Researcher: The target is a putative quinol monooxygenase from Marinicaulis sp., with this sequence: MFNVLNRITCVAGERERVASIIAESAKALPGCRLYAVSLDRQDENAIWVYEVWASEQHHAESLKLDSIQQAMMAARDSITGAERIFAADSFSMTGDNF

The starting design is a 94-residue minibinder: EKEISVDELLEIAKKGKVSFQLLINKIENGYVNFNLRFADEDGNYSEWEPYRIATKDFVSEDSDYDEDEKKFLRIMYAYLLAGGSSDFVELKLQ

A model of the two together, with the target as the first chain:
């Protein structure tokens, strides 16, 4: 499976709103196996987004969805930085259902 | 890298041959940084050219772009924001 970790930084005071927009956009995405939005414990403006997809194609196609584009446009004024930390292929996965 | 406007990006996209590829870098310091290259008719790619666009240009309320242009810009911004970046992403404006 395709794995990606992104780091997003926000305008001061806007992190929770941006995190909510991202998390809401991730509901019912075709081929998405895990979508974890996390708030950085050290940088109050930083969000971590960890994603697992059935394939890289599923991830790429998700970015063309109107709902995803609307969410990203809604957050754009509040985003000061975005960087992909890694992309990787799954070796094994163990966890509880959420 | 060369700072360009949204209008210049759209002109580059309209001049793209069969396709062009995006190599995404990152958003920082008020800019979206990326690289583009173009395929010729034989499938040979040009050299990568580095660009940047002010992030506020993607956030401005556009009014005069047609629907294909708006859709292209939203898709482009989504790819730039999502950091789907190690892969070559083919984009077309049509």
């Amino acid at each position: 499976m395709f794995n990606v970790l992104n780091r997003i930084t926000c305008v001061a005071g806007e992190r929770e709103r941006v995190a909510s927009i991202i998390a809401e956009s991730a509901k019912a995405l075709p081929g998405c196996r895990l979508y974890a939005v996390s708030l950085d414990r050290q940088d109050e403006n930083a969000i971590w987004v960890y994603e697992v997809w059935a394939s890289e194609q599923h991830h790429a196609e998700s970015l063309k969805l109107d709902s995803i584009q609307q969410a990203m446009m809604a957050a754009r004024d509040s985003i000061t930085g975005a960087e992909r930390i890694f992309a990787a292929d799954s070796f094994s996965m163990t966890g509880d259902n959420f | 890298e060369k700072e360009i406007s949204v209008d210049e990006l759209l002109e580059i996209a309209k001049k793209g041959k069969v396709s062009f590829q995006l190599l995404i870098n990152k958003i920082e310091n008020g800019y979206v940084n990326f690289n583009l290259r173009f395929a010729d008719e034989d499938g040979n790619y040009s050299e990568w050219e580095p660009y940047r666009i002010a992030t506020k240009d993607f956030v401005s309320e556009d009014s005069d772009y047609d629907e294909d242009e708006k859709k292209f810009l939203r898709i482009m911004y989504a790819y730039l924001l999502a950091g789907g970046s190690s892969d070559f992403v083919e984009l077309k404006l049509q």

How does it sit on the target?

Modeller: Every structure and binding effect here is computed, and nothing is measured. The binder's second strand lies along a target strand, with I27 pairing backbones with target A82 and K26 resting against target E83. On its second helix, R74 meets target M73, Y77 meets target R76, and A78 and L81 lean on target M72. Binder Y79 and A82 cover target L63, and the following loop hydrogen-bonds to target R84.

Researcher: Tell me whether G30F affects how the binder binds the target.

Modeller: It seems to: predicted binding improves. The loop glycine has no lasting contact, whereas phenylalanine settles against target V11, I79 and T80. Binder N29 and F30 also form backbone hydrogen bonds with target T80, though V59 loosens from target R76. The ring probably covers a nonpolar patch while extending the strand pairing. This becomes the running best.

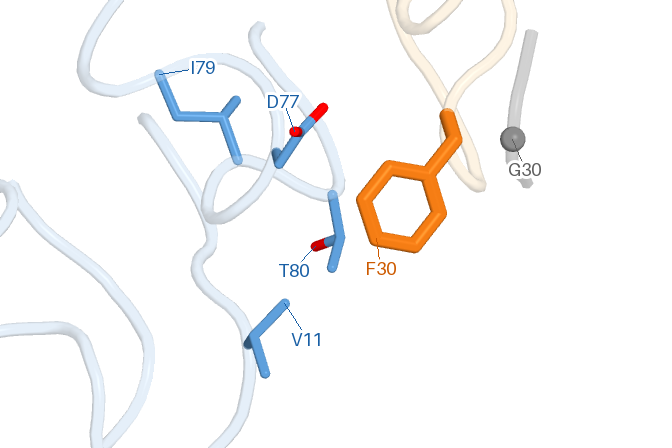
G30F beside target V11, I79 and T80, with the old side chain gray, the new one orange and target residues blue. Each close-up shows one of several predicted models, with close polar atoms joined by dashes; the text counts only contacts that most of the models share.

Researcher: Should I expect K56S+A78K+S85L to boost binding?

Modeller: No, expect a steep decline, with no reliable placement of the binder. In the running best, A78 nestles against target L63 and M72, K56 makes a backbone hydrogen bond to target R76, and S85 grazes target E56 and R84. A charged lysine may suit that nonpolar spot badly, but its effect isn't isolated.

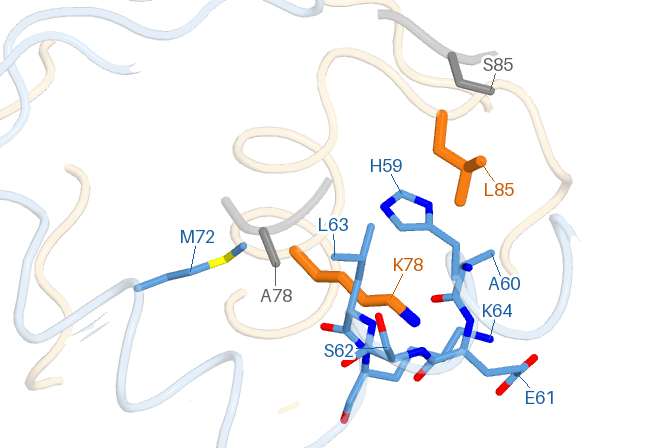
S85L and A78K laid onto the earlier pose, near target H59, L63 and M72.

Researcher: Might T55I+F72Y+A78L be expected to bind more poorly?

Modeller: Yes, far poorer binding is expected, and the pose is uncertain. Beforehand, binder T55 only brushes target R76 and F72 has no stable contact. That casts suspicion on leucine crowding target L63 and M72, although the other mutations could disturb the binder's fold.

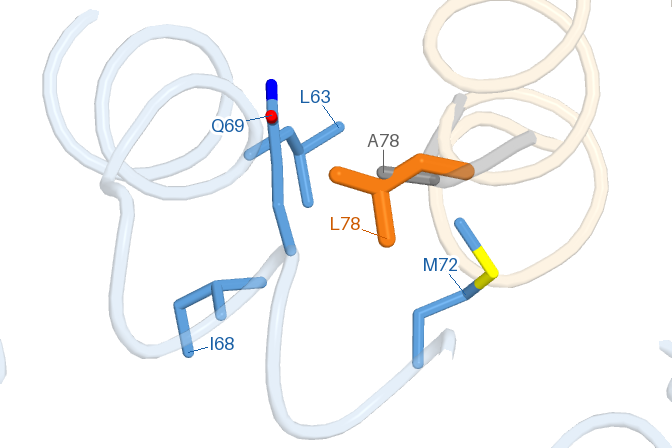
A78L among target L63, I68, Q69 and M72.

Researcher: Tell me what V59A does to affinity.

Modeller: It lowers predicted affinity. Valine and alanine both merely skim target M73 and R76 from this loop, so the contacts don't explain the loss.

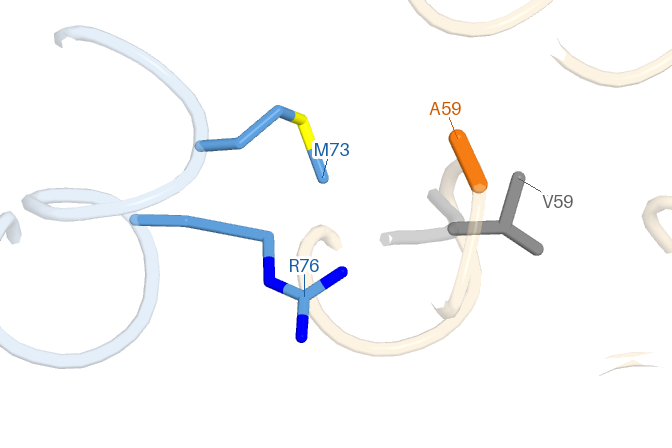
V59A beside target M73 and R76.

Researcher: Imagine a design differing from the running best only by Y79Q. How would its affinity compare?

Modeller: It is predicted to be lower. The helix tyrosine lies against target L63 and K64 and hydrogen-bonds to the backbone of target A60. Glutamine keeps only the L63 contact, suggesting that the ring's breadth and the hydroxyl's reach matter in this setting.

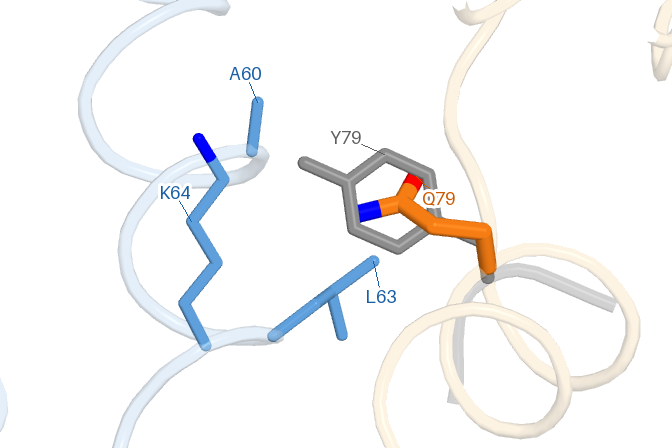
Y79Q beside target A60, L63 and K64.

Researcher: I'm tempted to drop F30Y+I75V+Y79P. Would that mean missing a better binder?

Modeller: No, drop it; predicted binding falls sharply, and no dependable pose emerges. Proline removes the tyrosine that meets target A60, L63 and K64, and tends to break helices. That is a plausible cause, but F30Y also adds a hydroxyl near target V11 and I79, and I75V shortens a residue grazing target K64 and Q69.

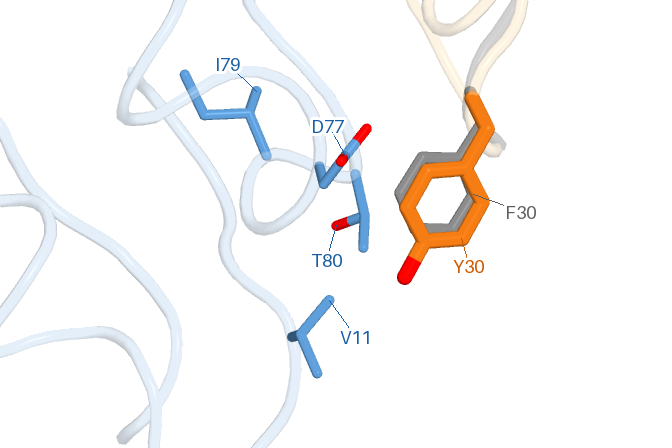
F30Y near target V11, D77, I79 and T80.

Researcher: Does G84Q affect how the binder binds?

Modeller: It doesn't appear to in the predictions. The loop glycine hardly reaches target R84, while glutamine hydrogen-bonds to target E56, H59 and R84. Those bonds may only repay the cost of shedding water and ordering a flexible side chain. The running best still carries G30F alone.

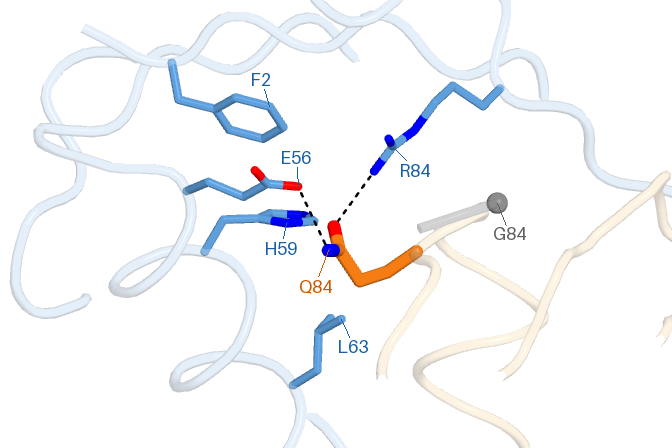
G84Q near target E56, H59 and R84, with the old binder laid onto the new pose.

Researcher: Should I expect a boost from R74T?

Modeller: No, expect binding to decline. Threonine still touches target Q69 and M73 but loses arginine's hydrogen bond to Q69. Its shorter reach, and perhaps its poorer fit to a helix, could account for that.

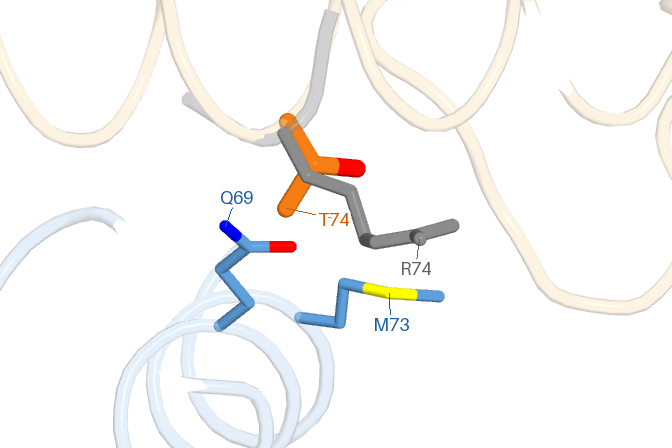
R74T beside target Q69 and M73.

Researcher: Might I75N+L80F+L81V bind more poorly?

Modeller: No; it is predicted to bind better. Along the second helix, N75 hydrogen-bonds to target Q69, which isoleucine only grazed. F80 just reaches target A82, and V81 keeps target M72 while giving up target I79. Binder A78 also loses target L63. Matching one amide with another may help, though no mutation can be credited alone. All three join the running best.

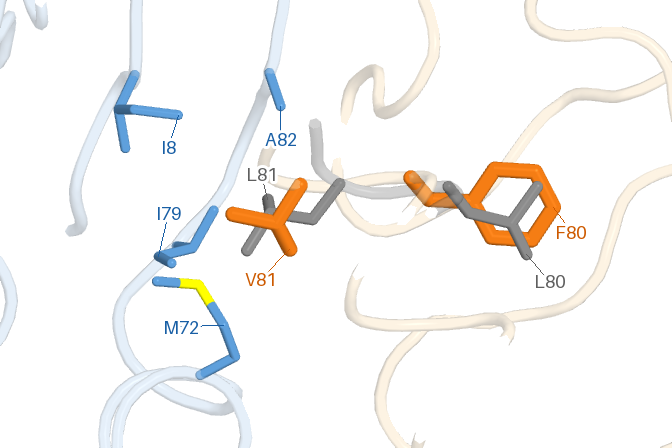
L81V and L80F near target I8, M72, I79 and A82.

Researcher: What does I24S+Y79Q+G84A do to affinity?

Modeller: It raises predicted affinity. In the loops, S24 gains backbone pairing with target R84, and A84 sets its methyl against target F2. Binder K56 and S85 gain backbone hydrogen bonds to target R76 and R84, respectively. Q79 scarcely touches target L63, but the tyrosine it replaces has already lost its bond to target A60. Y79Q may therefore cost less than before, or be outweighed by its companions. This is the new running best.

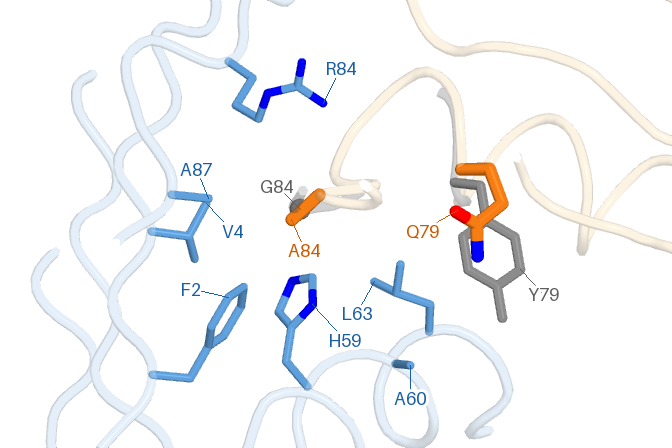
G84A and Y79Q near target F2, L63 and R84.

Researcher: Imagine the running best with F30G+V59A+Y77F. How would it compare?

Modeller: Its modelled affinity is lower. G30 keeps the backbone bond to target T80 but loses the ring's contacts with target V11, D77 and I79. A59 stays marginal, and F77 retains target M72 and R76 while adding M73. Losing the ring at 30 probably hurts, though V59A was also unfavorable alone.

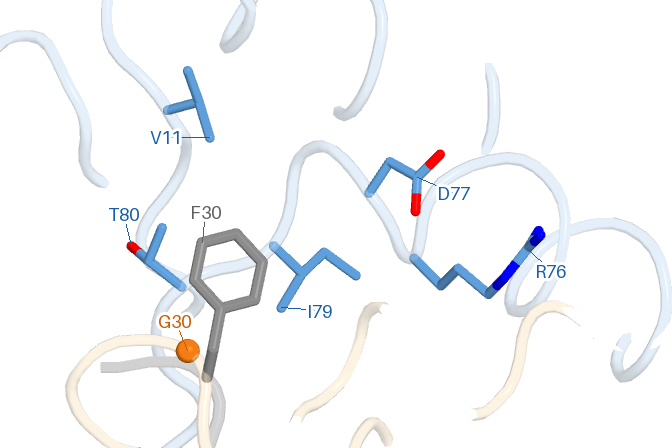
F30G beside target V11, D77, I79 and T80.

Researcher: Would I miss a better binder by dropping E28D+K56R+A82V?

Modeller: No; computed binding declines greatly. D28, like the glutamate, hardly engages. R56 trades a backbone bond to target R76 for a salt bridge with target D77, and V82 trades one to target H59 for contact with target L63 and M72. Meanwhile, F30 loses target V11, D77 and its bond to T80. The bulkier valine may shift the binder enough to loosen that distant loop.

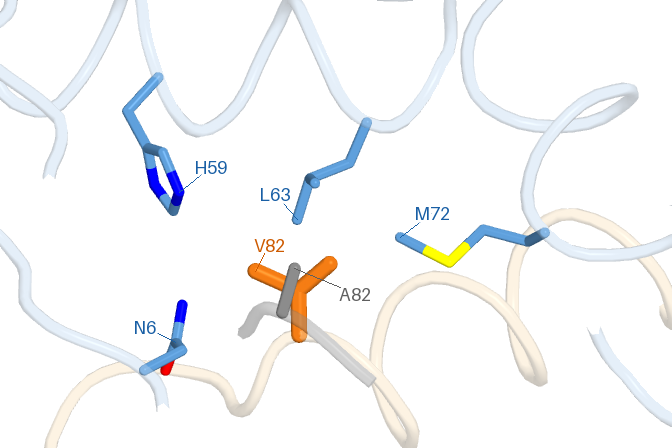
A82V among target N6, H59, L63 and M72.

Researcher: Tell me whether F30G+Y77F+S85F affects binding.

Modeller: It seems to: predicted binding weakens greatly. G30 only brushes target T80, and F85 loses serine's backbone bond to target R84, while F77 keeps tyrosine's partners. Hydrogen bonds to target H59, Q69 and R76 also disappear. Weakening both loops together may unsettle the whole interface.

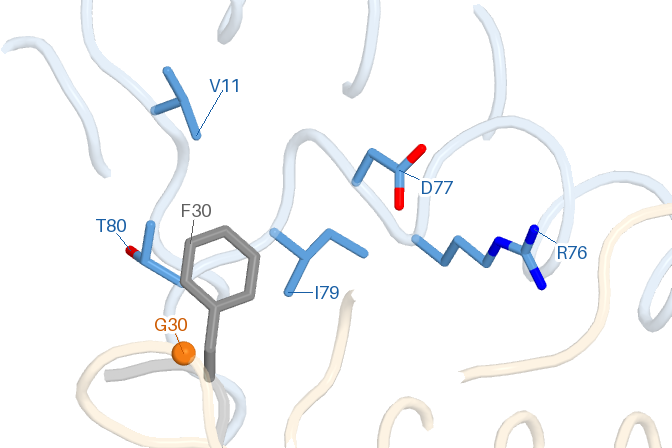
F30G near target V11, R76, I79 and T80.

Researcher: Should I expect I27V+F30W+A78E to boost binding?

Modeller: No, expect a large decline, without a trustworthy pose. The mutations shorten the strand residue lying on target G81 and A82, enlarge the ring by target V11, and put a charge beside target M72. Burying glutamate is probably costly, but any of them could contribute.

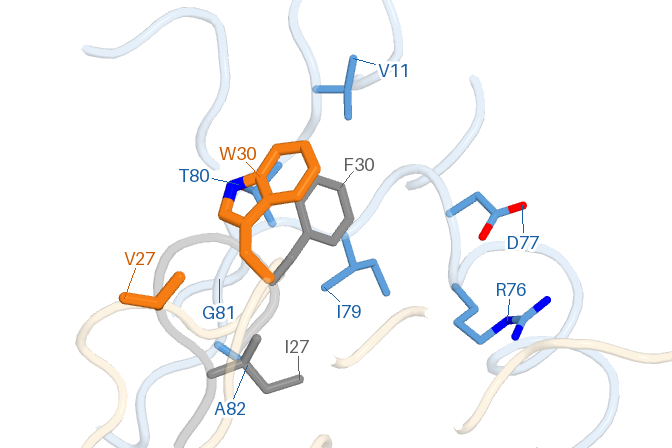
F30W and I27V laid onto the earlier pose, near target V11, I79, G81 and A82.

Researcher: Might I27S+K71L+A78L bind more poorly?

Modeller: Yes, poorer binding is expected. S27 keeps the strand pairing and adds a hydrogen bond to the backbone of target A82, but loses isoleucine's nonpolar contact. L71 grazes target Q69, and L78 reaches beyond target M72 to L63 and Q69. Leucine can thus fit at 78 here, so crowding is an incomplete explanation for its earlier result. The lost packing at 27 may matter, as may K56 losing its bond to target R76.

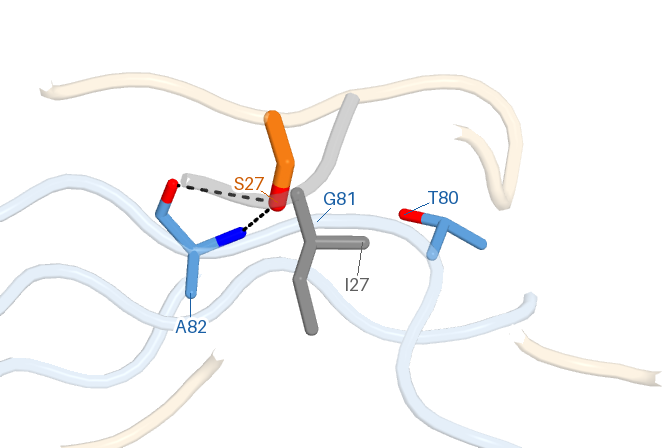
I27S beside target T80, G81 and A82.

Researcher: Tell me what I27G+K71L+R74L does to affinity.

Modeller: It lowers predicted affinity sharply, leaving the binder's position unresolved. Glycine removes the side chain covering target G81 and A82 and may loosen the strand. L74 replaces the arginine lying along target Q69 and M73, while K71 has no steady contact to lose. Their effects can't be separated.

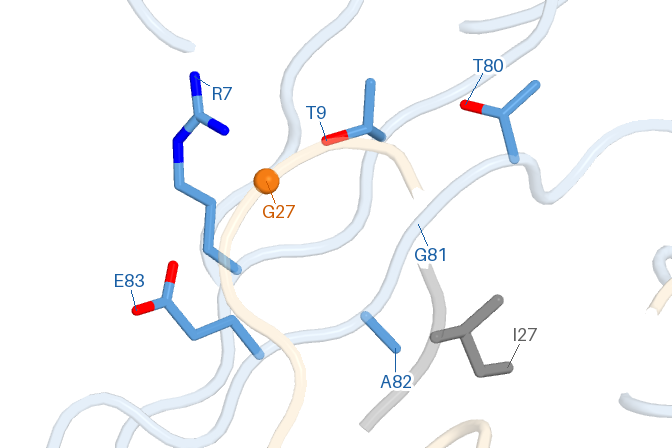
I27G laid onto the earlier pose, near target G81, A82 and E83.

Researcher: Imagine changing only K71Q+R74F+N75A. How would affinity compare with the running best?

Modeller: It is expected to be lower. Q71 gains a hydrogen bond to target Q69 as A75 loses one, and F74 keeps arginine's contacts with target Q69 and M73. Elsewhere, A84 gains target V4 and F30 loses target D77. These exchanges don't clearly explain the decline.

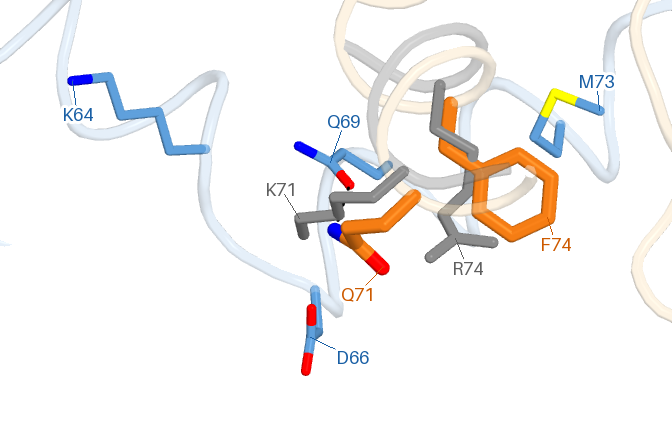
R74F and K71Q near target K64, D66, Q69 and M73.

Researcher: I'm tempted to drop K26R. Would I miss a better binder?

Modeller: No, drop it; predicted binding declines. Arginine keeps the pairing with target A82 and adds a hydrogen bond to target N6, but leaves target E83. Binder F30 also loses target D77, and K56 its bond to target R76. The new bond apparently doesn't repay those losses.

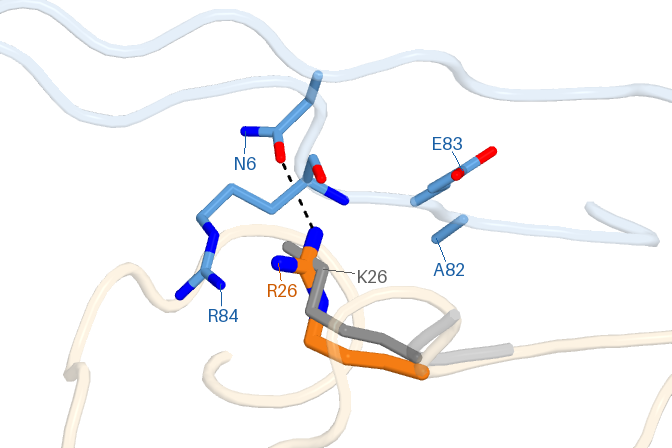
K26R beside target N6, A82, E83 and R84.

Researcher: Does F58E+A82T+A84Q affect binding?

Modeller: It seems to: modelled binding is much weaker. E58 loses the loop's backbone bond from that position to target R76, although T55 and D57 now bond there. T82 touches target L63 but loses the bond to target H59, and Q84 leaves target F2 for glancing polar contacts. As with valine, a branched residue at binder position 82 may fit poorly, though neither is tested alone.

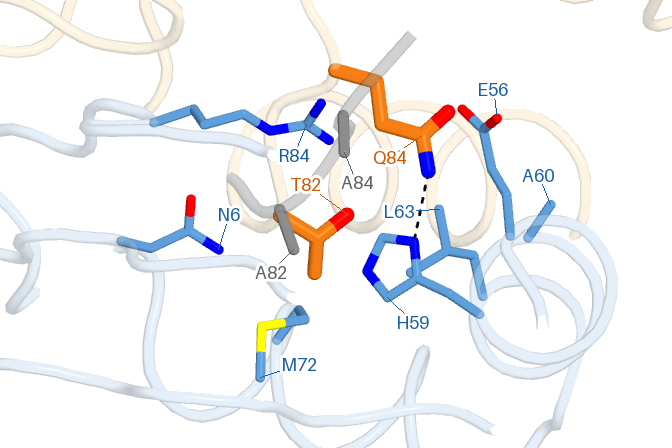
A82T and A84Q near target E56, H59, L63 and R84.

Researcher: Which design is best overall?

Modeller: The one carrying I24S+G30F+I75N+Y79Q+L80F+L81V+G84A. It is predicted to bind far better than the start, with a confidently modelled interface. Its sequence is: EKEISVDELLEIAKKGKVSFQLLSNKIENFYVNFNLRFADEDGNYSEWEPYRIATKDFVSEDSDYDEDEKKFLRNMYAQFVAGASSDFVELKLQ

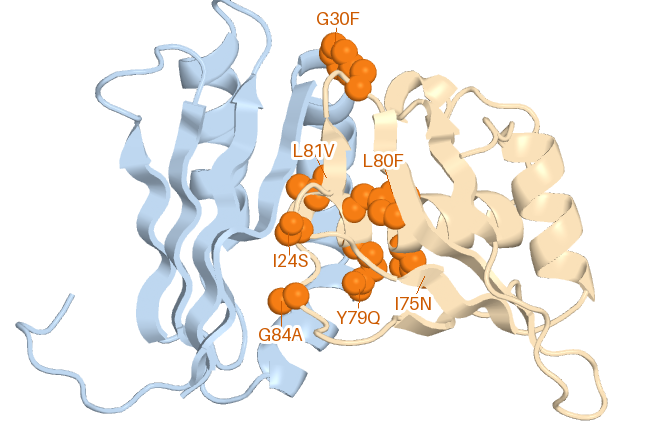
The final complex, with the target pale blue, the binder pale orange and side chains that differ from the start as orange spheres.

Researcher: What does this target want from a binder?

Modeller: The predictions favor backbone pairing with target T80, A82 and R84, supplied by the binder's second strand and flanking loops. The clearest side-chain preference is phenylalanine at binder position 30, over target V11 and I79. Lysine is favored over arginine at 26, and nonpolar isoleucine appears to suit 27.

On the binder's helix, they favor long, polar R74 and probably N75 beside target Q69, with an aromatic residue at 77 and compact A78 and V81 around target M72. Alanine appears to suit binder positions 82 and 84, near target H59 and F2, while the loop around binder K56 holds target R76 through its backbone. Valine is preferred to alanine at 59, for unclear reasons.

They argue against stripping the side chains from 27 or 30, adding charge or bulk at 78, branching at 82, or putting proline in the helix, though these warnings rest mostly on combined mutations. Extra hydrogen bonds or salt bridges don't by themselves bring better predicted binding, especially when existing packing and backbone bonds are lost.